# Designing a nanobody against a Gracilibacillus thioredoxin

The target is thiol reductase thioredoxin from Gracilibacillus.

Target sequence: MNEFGSIYYQEDLDHLIQNHTLSLLFVSQKNCSVCQSLLPLIKQVMQKYPMVKLGYIRADQFPSIAGIYSIFTAPAVLFFVEGKEYFRDVRFVPIQAFSEKVNKIYSHFY

Starting nanobody, numbered sequentially along the chain: QVQLVESGGGLVQPGRSLRLSCAASGYTSDVIIMAWYRQAPGKQRELVASISSRGRTNYADSVKGRFTISRDNGKNTVYLQMNSLKPEDTAVYYCNVFPSDYWGQGTQVTVSS

Predicted structure:
Amino acid sequence: MNEFGSIYYQEDLDHLIQNHTLSLLFVSQKNCSVCQSLLPLIKQVMQKYPMVKLGYIRADQFPSIAGIYSIFTAPAVLFFVEGKEYFRDVRFVPIQAFSEKVNKIYSHFY
Amino acid sequence: QVQLVESGGGLVQPGRSLRLSCAASGYTSDVIIMAWYRQAPGKQRELVASISSRGRTNYADSVKGRFTISRDNGKNTVYLQMNSLKPEDTAVYYCNVFPSDYWGQGTQVTVSS
Repeated sequence: MNEFGSIYYQEDLDHLIQNHTLSLLFVSQKNCSVCQSLLPLIKQVMQKYPMVKLGYIRADQFPSIAGIYSIFTAPAVLFFVEGKEYFRDVRFVPIQAFSEKVNKIYSHFY
Repeated sequence: QVQLVESGGGLVQPGRSLRLSCAASGYTSDVIIMAWYRQAPGKQRELVASISSRGRTNYADSVKGRFTISRDNGKNTVYLQMNSLKPEDTAVYYCNVFPSDYWGQGTQVTVSS
């Protein structure tokens, strides 16, 4: 099953991004109701794209993430291709537009 | 400003070859995918080939085995080697890059006896 793995350390984050062709990072925060509502919707979309590796970060449990990827608000969804950031959606994630962006790049590889 | 400049088109006989190039400039972020599209008169623009920064390629079925896409990441330039050209390859060929949505002016390829 294509599930989000929790990430607490830089080494595991680097592995997710650099060692997989496609990866997606979901960044949430403590006490974030918008994050709690969004995550199930992202999970549902990503079931269509099983080759995308999924990572989950609570920014309060991994505080350096803000400086490393310029993430200053939650939720944030970052999508990486071959170790490089391809797109991000922050705060308000339009699910249909998100799904279309994922599908476009996924189709190049799969 | 982002600019895409295609070159290398022309009029050739069937069975001949052409090499297209496209230089991309003005980007502030990484160019992830570089691609060639084509549009024949009265038809929709279609993907011909694309290539990732690590060299992973994708081809339309109609050009597999005849066309080869390549890129020079140091110059942000993409190439399309078109061998065994057929009249049905006649089109305006456009360069495009992902994730941006910029298009060049295109270069005409005409394959005619």

All structures and binding changes here are computed predictions, not measurements.

## Candidate 1: V31L, R54A and F98V

Q: Any predicted binding penalty from V31L, R54A and F98V together?

A: Yes, a penalty. In the starting binder, Val31 in CDR1 has no consistent contact, Arg54 in CDR2 hydrogen-bonds to the target's Glu82, and Phe98 in CDR3 rests against the target's Tyr86 and Lys104. The mutant cannot be placed reliably, so no single mutation can be blamed. The starting design remains the parent sequence.

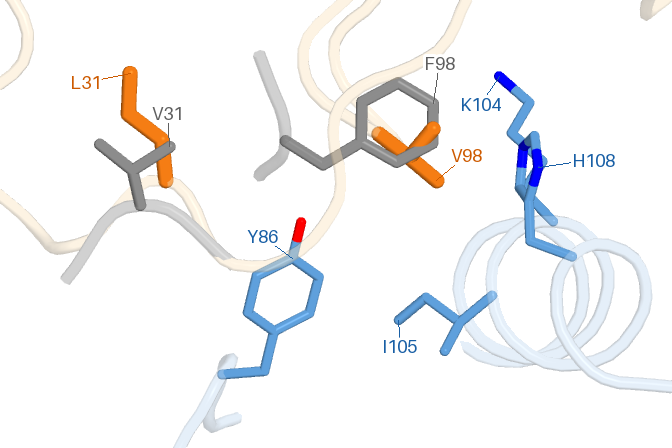
F98V and V31L near the target's Tyr86, Lys104, Ile105 and His108, with old side chains in gray, new ones in orange and target residues in blue. Each close-up shows one of several predicted models, with close polar atoms joined by dashes; a bond that most other predictions lack is treated as absent in the text.

## Candidate 2: P99A

Q: Is P99A predicted to be affinity-enhancing, affinity-reducing or neutral?

A: Affinity-reducing. The binder's Pro99, in CDR3, leans on the target's Tyr86, while the smaller alanine only grazes it. The binder's Ile33 also loses the target's Ile105. In this setting, alanine seems to give up nonpolar contact without finding a replacement. The parent sequence stays.

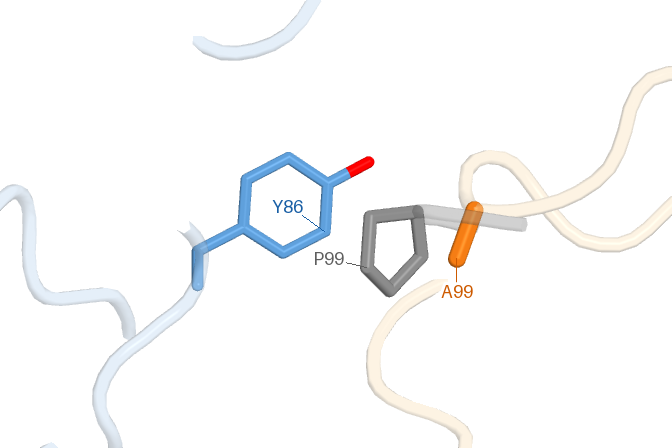
P99A beside the target's Tyr86.

## Candidate 3: R56L and F98L

Q: True or false: the R56L and F98L variant is predicted to outbind the parent sequence.

A: True, by a wide margin. In CDR2, the binder's Arg56 hydrogen-bonds to the backbone of the target's Phe109. Leucine gives up that bond but lies against both Phe109 and the target's Thr21. In CDR3, Leu98 keeps phenylalanine's contacts with the target's Tyr86 and Lys104 and adds His108.

Elsewhere, the binder's Tyr37 gains a hydrogen bond to His108, its Ser50 switches to that residue's backbone, and its Asp101 forms a salt bridge with Lys104, though its Asp30 leaves the target's Lys84. The leucines may let the binder settle closer to the target's helix, but their contributions cannot be separated. Both are carried forward.

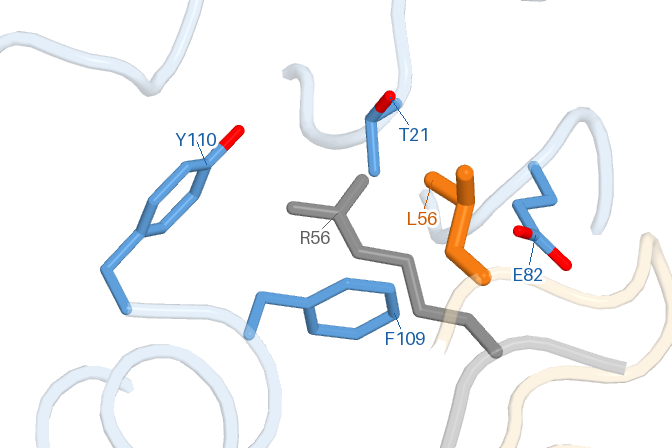
R56L among the target's Thr21, Glu82, Phe109 and Tyr110.

## Candidate 4: L56I and P99S

Q: How would L56I and P99S change the binder's modelled engagement with the target?

A: They weaken it. The binder's Ile56 keeps the target's Phe109 and gains a backbone hydrogen bond to His108, but loses Thr21. Its Ser99 leaves the target's Tyr86 and only brushes Lys104. The binder's Tyr37 and Leu47 also let go of His108, and a new salt bridge from its Asp30 to the target's Lys84 evidently does not compensate. Either mutation could be responsible, and neither is kept.

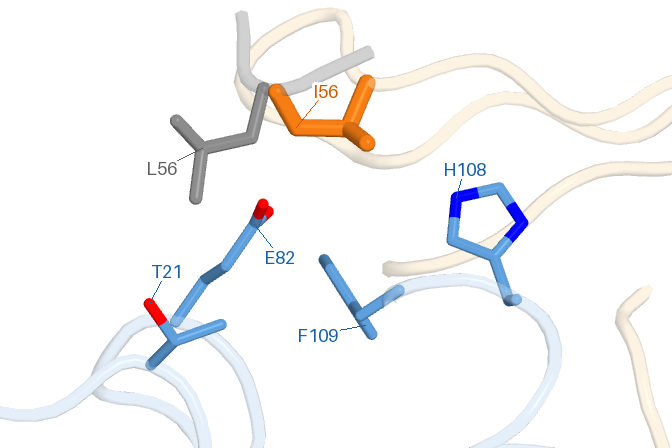
L56I with the target's Thr21, Glu82, His108 and Phe109.

## Candidate 5: R54K

Q: Can you tell me how predicted binding shifts, if at all, with R54K?

A: It doesn't shift appreciably. The binder's Lys54 still lies against the target's Glu82 and bonds to it through its own backbone. Arginine's hydrogen bonds to the backbones of the target's Gln18 and Glu82 disappear, so they seem dispensable, perhaps because lysine preserves a long, positive side chain beside an acidic residue. The parent sequence keeps Arg54.

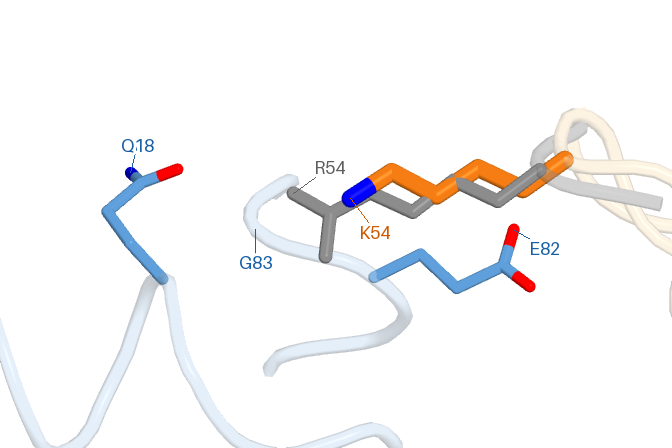
R54K near the target's Gln18, Glu82 and Gly83.

## Candidate 6: P99Y

Q: Does P99Y carry a predicted binding penalty?

A: Yes, a large one. The binder's compact Pro99 sits against the target's Tyr86, and with tyrosine in its place no dependable complex emerges. The large ring may not fit, or CDR3 may change shape without proline. The mutation is dropped.

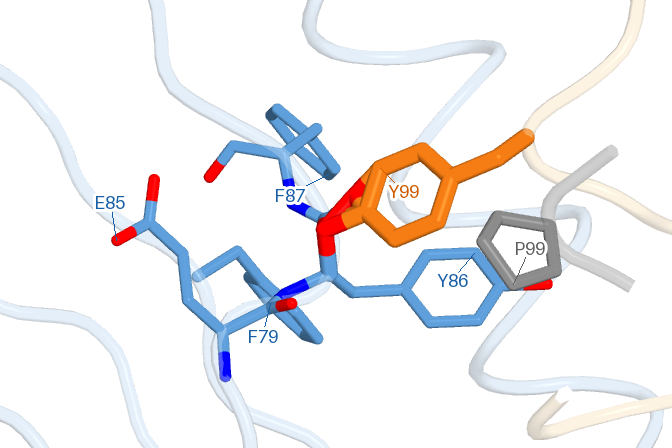
P99Y with the target's Phe79, Glu85, Tyr86 and Phe87.

## Candidate 7: S52R and L56Y

Q: Does the S52R and L56Y variant classify as affinity-enhancing, affinity-reducing or neutral in the prediction?

A: Strongly affinity-reducing. In CDR2, the binder's Ser52 hydrogen-bonds to the target's Glu82 and touches Phe109. Arginine keeps both partners and forms a salt bridge with Glu82. However, the binder's Tyr56 loses leucine's contacts with the target's Thr21 and Phe109, and its Ser53 loses a backbone hydrogen bond to Glu82. The bulkier pair may crowd the loop, outweighing the salt bridge. The parent sequence is unchanged.

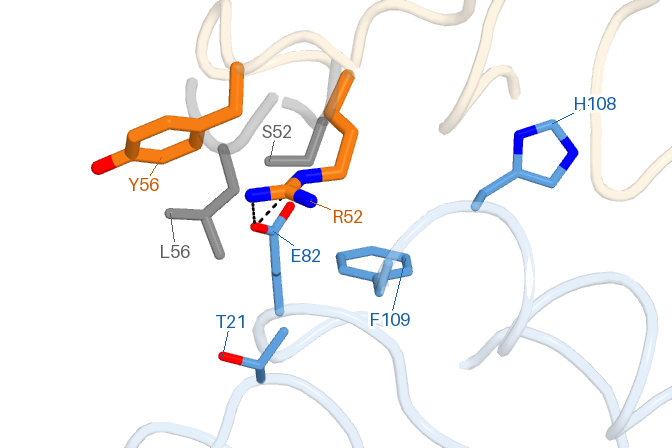
S52R and L56Y facing the target's Thr21, Glu82, His108 and Phe109.

## Candidate 8: N58K

Q: True or false: N58K would outperform the parent sequence in predicted binding.

A: True, it would outperform it. The binder's Asn58, in CDR2, hydrogen-bonds to the backbone of the target's Ser107 and touches His108. Lysine does the same, so the contacts do not explain the gain. Its longer, positive side chain may better suit the backbone carbonyls exposed near the end of a helix. N58K joins the parent sequence.

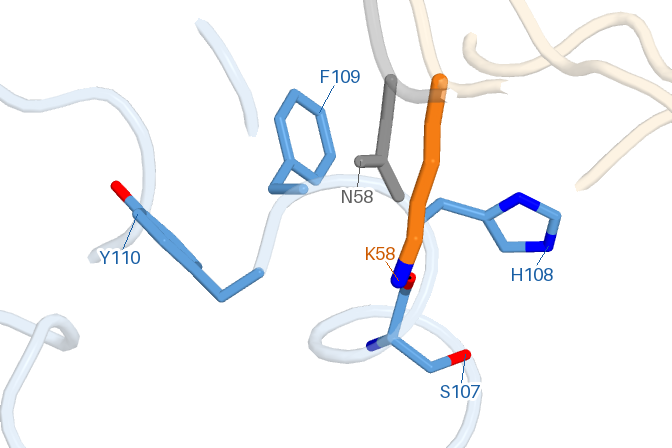
N58K beside the target's Ser107, His108, Phe109 and Tyr110.

## Candidate 9: I33L and R54L

Q: What would I33L and R54L do to predicted engagement with the target?

A: They weaken it sharply. In the parent sequence, Ile33 in CDR1 nestles against the target's Ile105, His108 and Phe109, while Arg54 holds the target's Glu82. With leucine at both positions, the binding mode is too uncertain to show which interaction suffers. The pair is discarded.

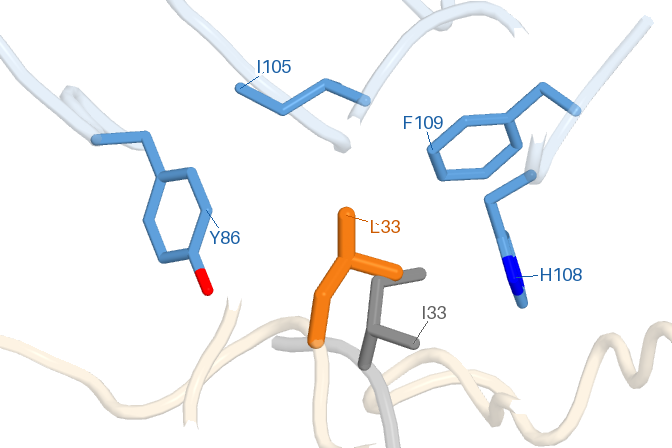
I33L with the target's Tyr86, Ile105, His108 and Phe109.

## Candidate 10: R54L

Q: Which way does predicted binding move, if at all, with R54L alone?

A: It moves far downward. The binder's Leu54 keeps its backbone hydrogen bond and contact with the target's Glu82 but loses the bond to that residue's backbone, and the binder's Ile32 loses the target's Lys84. Lysine lacked that same bond at no evident cost, so the likelier problem is replacing a positive charge with a greasy group beside an acid. Arg54 stays.

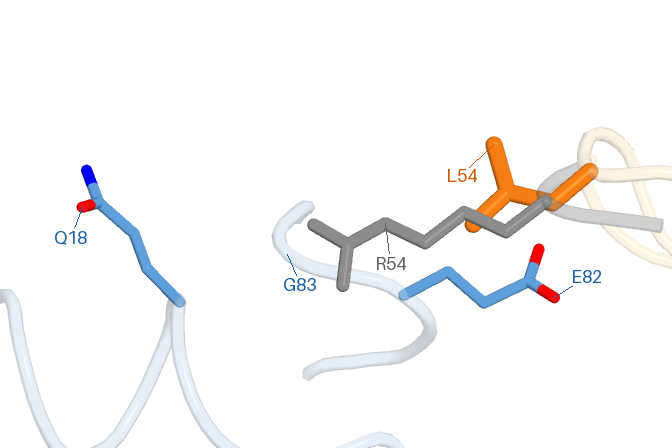
R54L near the target's Gln18, Glu82 and Gly83.

## Candidate 11: L98V

Q: Is any binding penalty expected from L98V?

A: Yes, a heavy one. The binder's Leu98 spans the target's Tyr86 and Lys104. The shorter valine still touches Lys104 but holds Tyr86 only through a backbone hydrogen bond. The binder's Ile33 also gains a backbone bond to Tyr86, while its Ile32 loses the target's Lys84. In this parent sequence, leucine's reach seems to matter more than the added bonds, and Leu98 is retained.

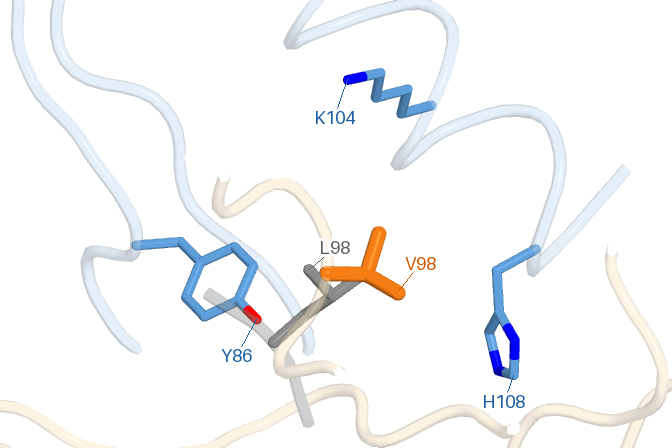
L98V among the target's Tyr86, Lys104 and His108.

## Candidate 12: P99A

Q: On the current parent sequence, is P99A predicted to be affinity-enhancing, affinity-reducing or neutral?

A: Essentially neutral. The binder's Ala99 leaves the target's Tyr86 and this time finds new partners in the helix: Lys101, Lys104 and Ile105. The binder's Ile33 trades Ile105 for the target's Val81 and Tyr86, while its Leu47 and Ser50 no longer press against the target's His108. Gains and losses appear to cancel, and Pro99 remains in the parent sequence.

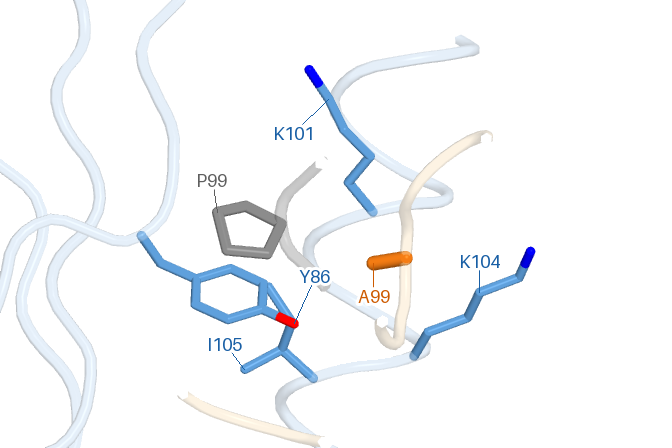
P99A with the target's Tyr86, Lys101, Lys104 and Ile105, the old binder overlaid on the new pose.

## Candidate 13: I33L and L56K

Q: True or false: the I33L and L56K variant is expected to bind better than the parent sequence.

A: False, it would underperform badly. The binder's Leu33 keeps the target's Ile105, His108 and Phe109 and adds Tyr86, including a backbone hydrogen bond. Its Lys56 stays against Phe109 and bonds to His108 through its backbone. But the pose moves: the binder's Ile32 loses the target's Lys84, its Leu47 loses His108, and its Leu98 swaps packing against Tyr86 for a backbone bond. The new position may suit the rest of the binder poorly. The parent sequence stands.

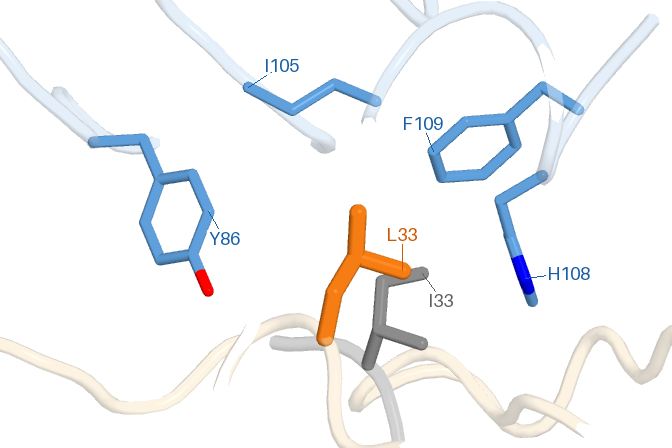
I33L beside the target's Tyr86, Ile105, His108 and Phe109.

## Candidate 14: S50N and L98Y

Q: How would modelled engagement with the target respond to S50N and L98Y?

A: It weakens greatly. In CDR2, the binder's Ser50 touches and hydrogen-bonds to the target's His108, whereas asparagine bonds only to its backbone. The binder's Tyr98 hydrogen-bonds to the target's Tyr86 and reaches Lys104, Ile105 and His108. Meanwhile CDR1 loosens, with Ile32 losing the target's Lys84 and Tyr86, and Ile33 losing Ile105. The larger side chains may prop that loop away, though neither is tested alone. Both are dropped.

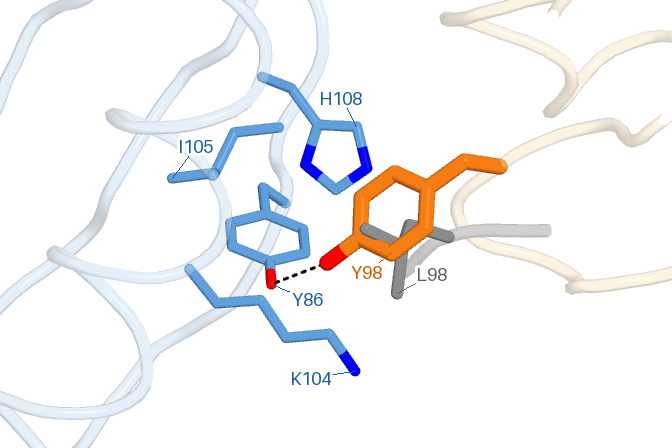
L98Y among the target's Tyr86, Lys104, Ile105 and His108.

## Candidate 15: I33L, L56K and P99A

Q: Could you tell me how predicted binding shifts with I33L, L56K and P99A combined?

A: It shifts upward. The pose moves again, and the binder's Leu33 now adds the target's Val81 and Tyr86 to isoleucine's old partners. Its Lys56 keeps the target's Phe109 and gains a backbone bond to His108, while its Ala99 leaves Tyr86 for the target's Lys101, Lys104 and Ile105. The binder's Leu33 and Leu98 both form backbone hydrogen bonds to Tyr86, and its Val97 takes over Leu98's packing there.

Only P99A separates this from candidate 13, so alanine makes the difference in this background, despite being neutral alone. Removing proline's rigid ring may let CDR3 fit the shifted pose. All three mutations are carried forward.

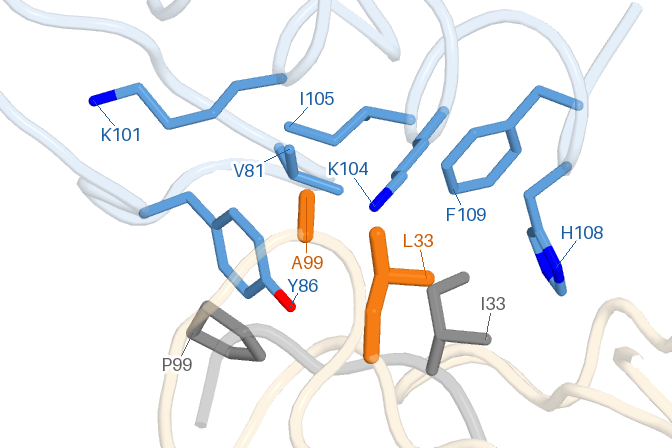
I33L and P99A with the target's Val81, Tyr86, Lys101, Lys104, Ile105, His108 and Phe109.

## Candidate 16: L33D

Q: Any predicted cost to binding from L33D?

A: Yes, a severe one. The binder's Leu33 fills a largely nonpolar patch formed by the target's Val81, Tyr86, Ile105, His108 and Phe109. With aspartate, the prediction settles on no trustworthy arrangement, plausibly because burying a charge there is costly. Leu33 stays.

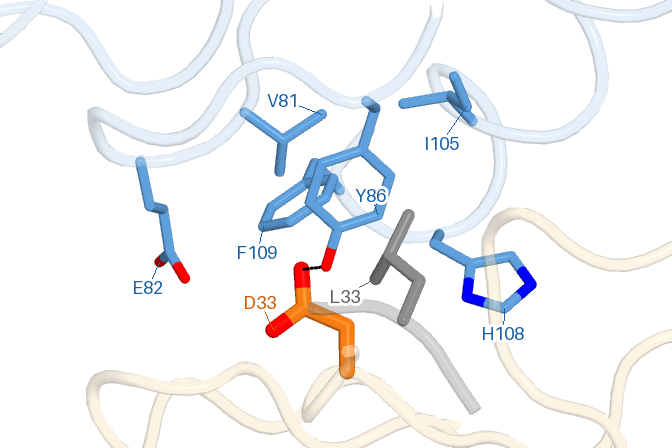
L33D facing the target's Val81, Glu82, Tyr86, Ile105, His108 and Phe109.

## The final design and what the target wants

Candidate 15 is the best overall. It carries I33L, R56K, N58K, F98L and P99A relative to the start, and is predicted to bind far better, with a confidently modelled interface.

Final sequence: QVQLVESGGGLVQPGRSLRLSCAASGYTSDVILMAWYRQAPGKQRELVASISSRGKTKYADSVKGRFTISRDNGKNTVYLQMNSLKPEDTAVYYCNVLASDYWGQGTQVTVSS

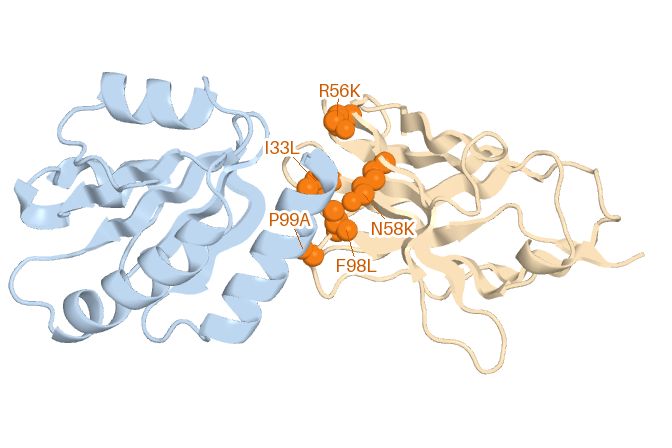
The final complex, with the target in pale blue, the binder in pale orange and side chains that differ from the start as orange spheres.

The predictions favor a nonpolar center, with binder Leu33 between the target's strand residues Val81 and Tyr86 and its helix residues Ile105, His108 and Phe109. Binder Ile32 covers the target's Val81, Lys84 and Tyr86. In CDR3, they favor leucine at 98 and a small residue at 99, with alanine helping only alongside Leu33 and Lys56.

In CDR2, they favor a polar rim: serines at binder positions 52 and 53 and a positive side chain at 54 around the target's Glu82, with binder Ser50 and Lys58 at the target's His108 and Ser107. Binder position 56 covers the target's Phe109 with leucine or, in the final combination, lysine.

The predictions disfavor aspartate at binder position 33, leucine at 54, valine at 98 and tyrosine at 99, as well as the bulkier pairs tried at 52 and 56 and at 50 and 98. They also favor judging mutations in context, since the same substitution can hurt, do nothing or help depending on the rest of the binder.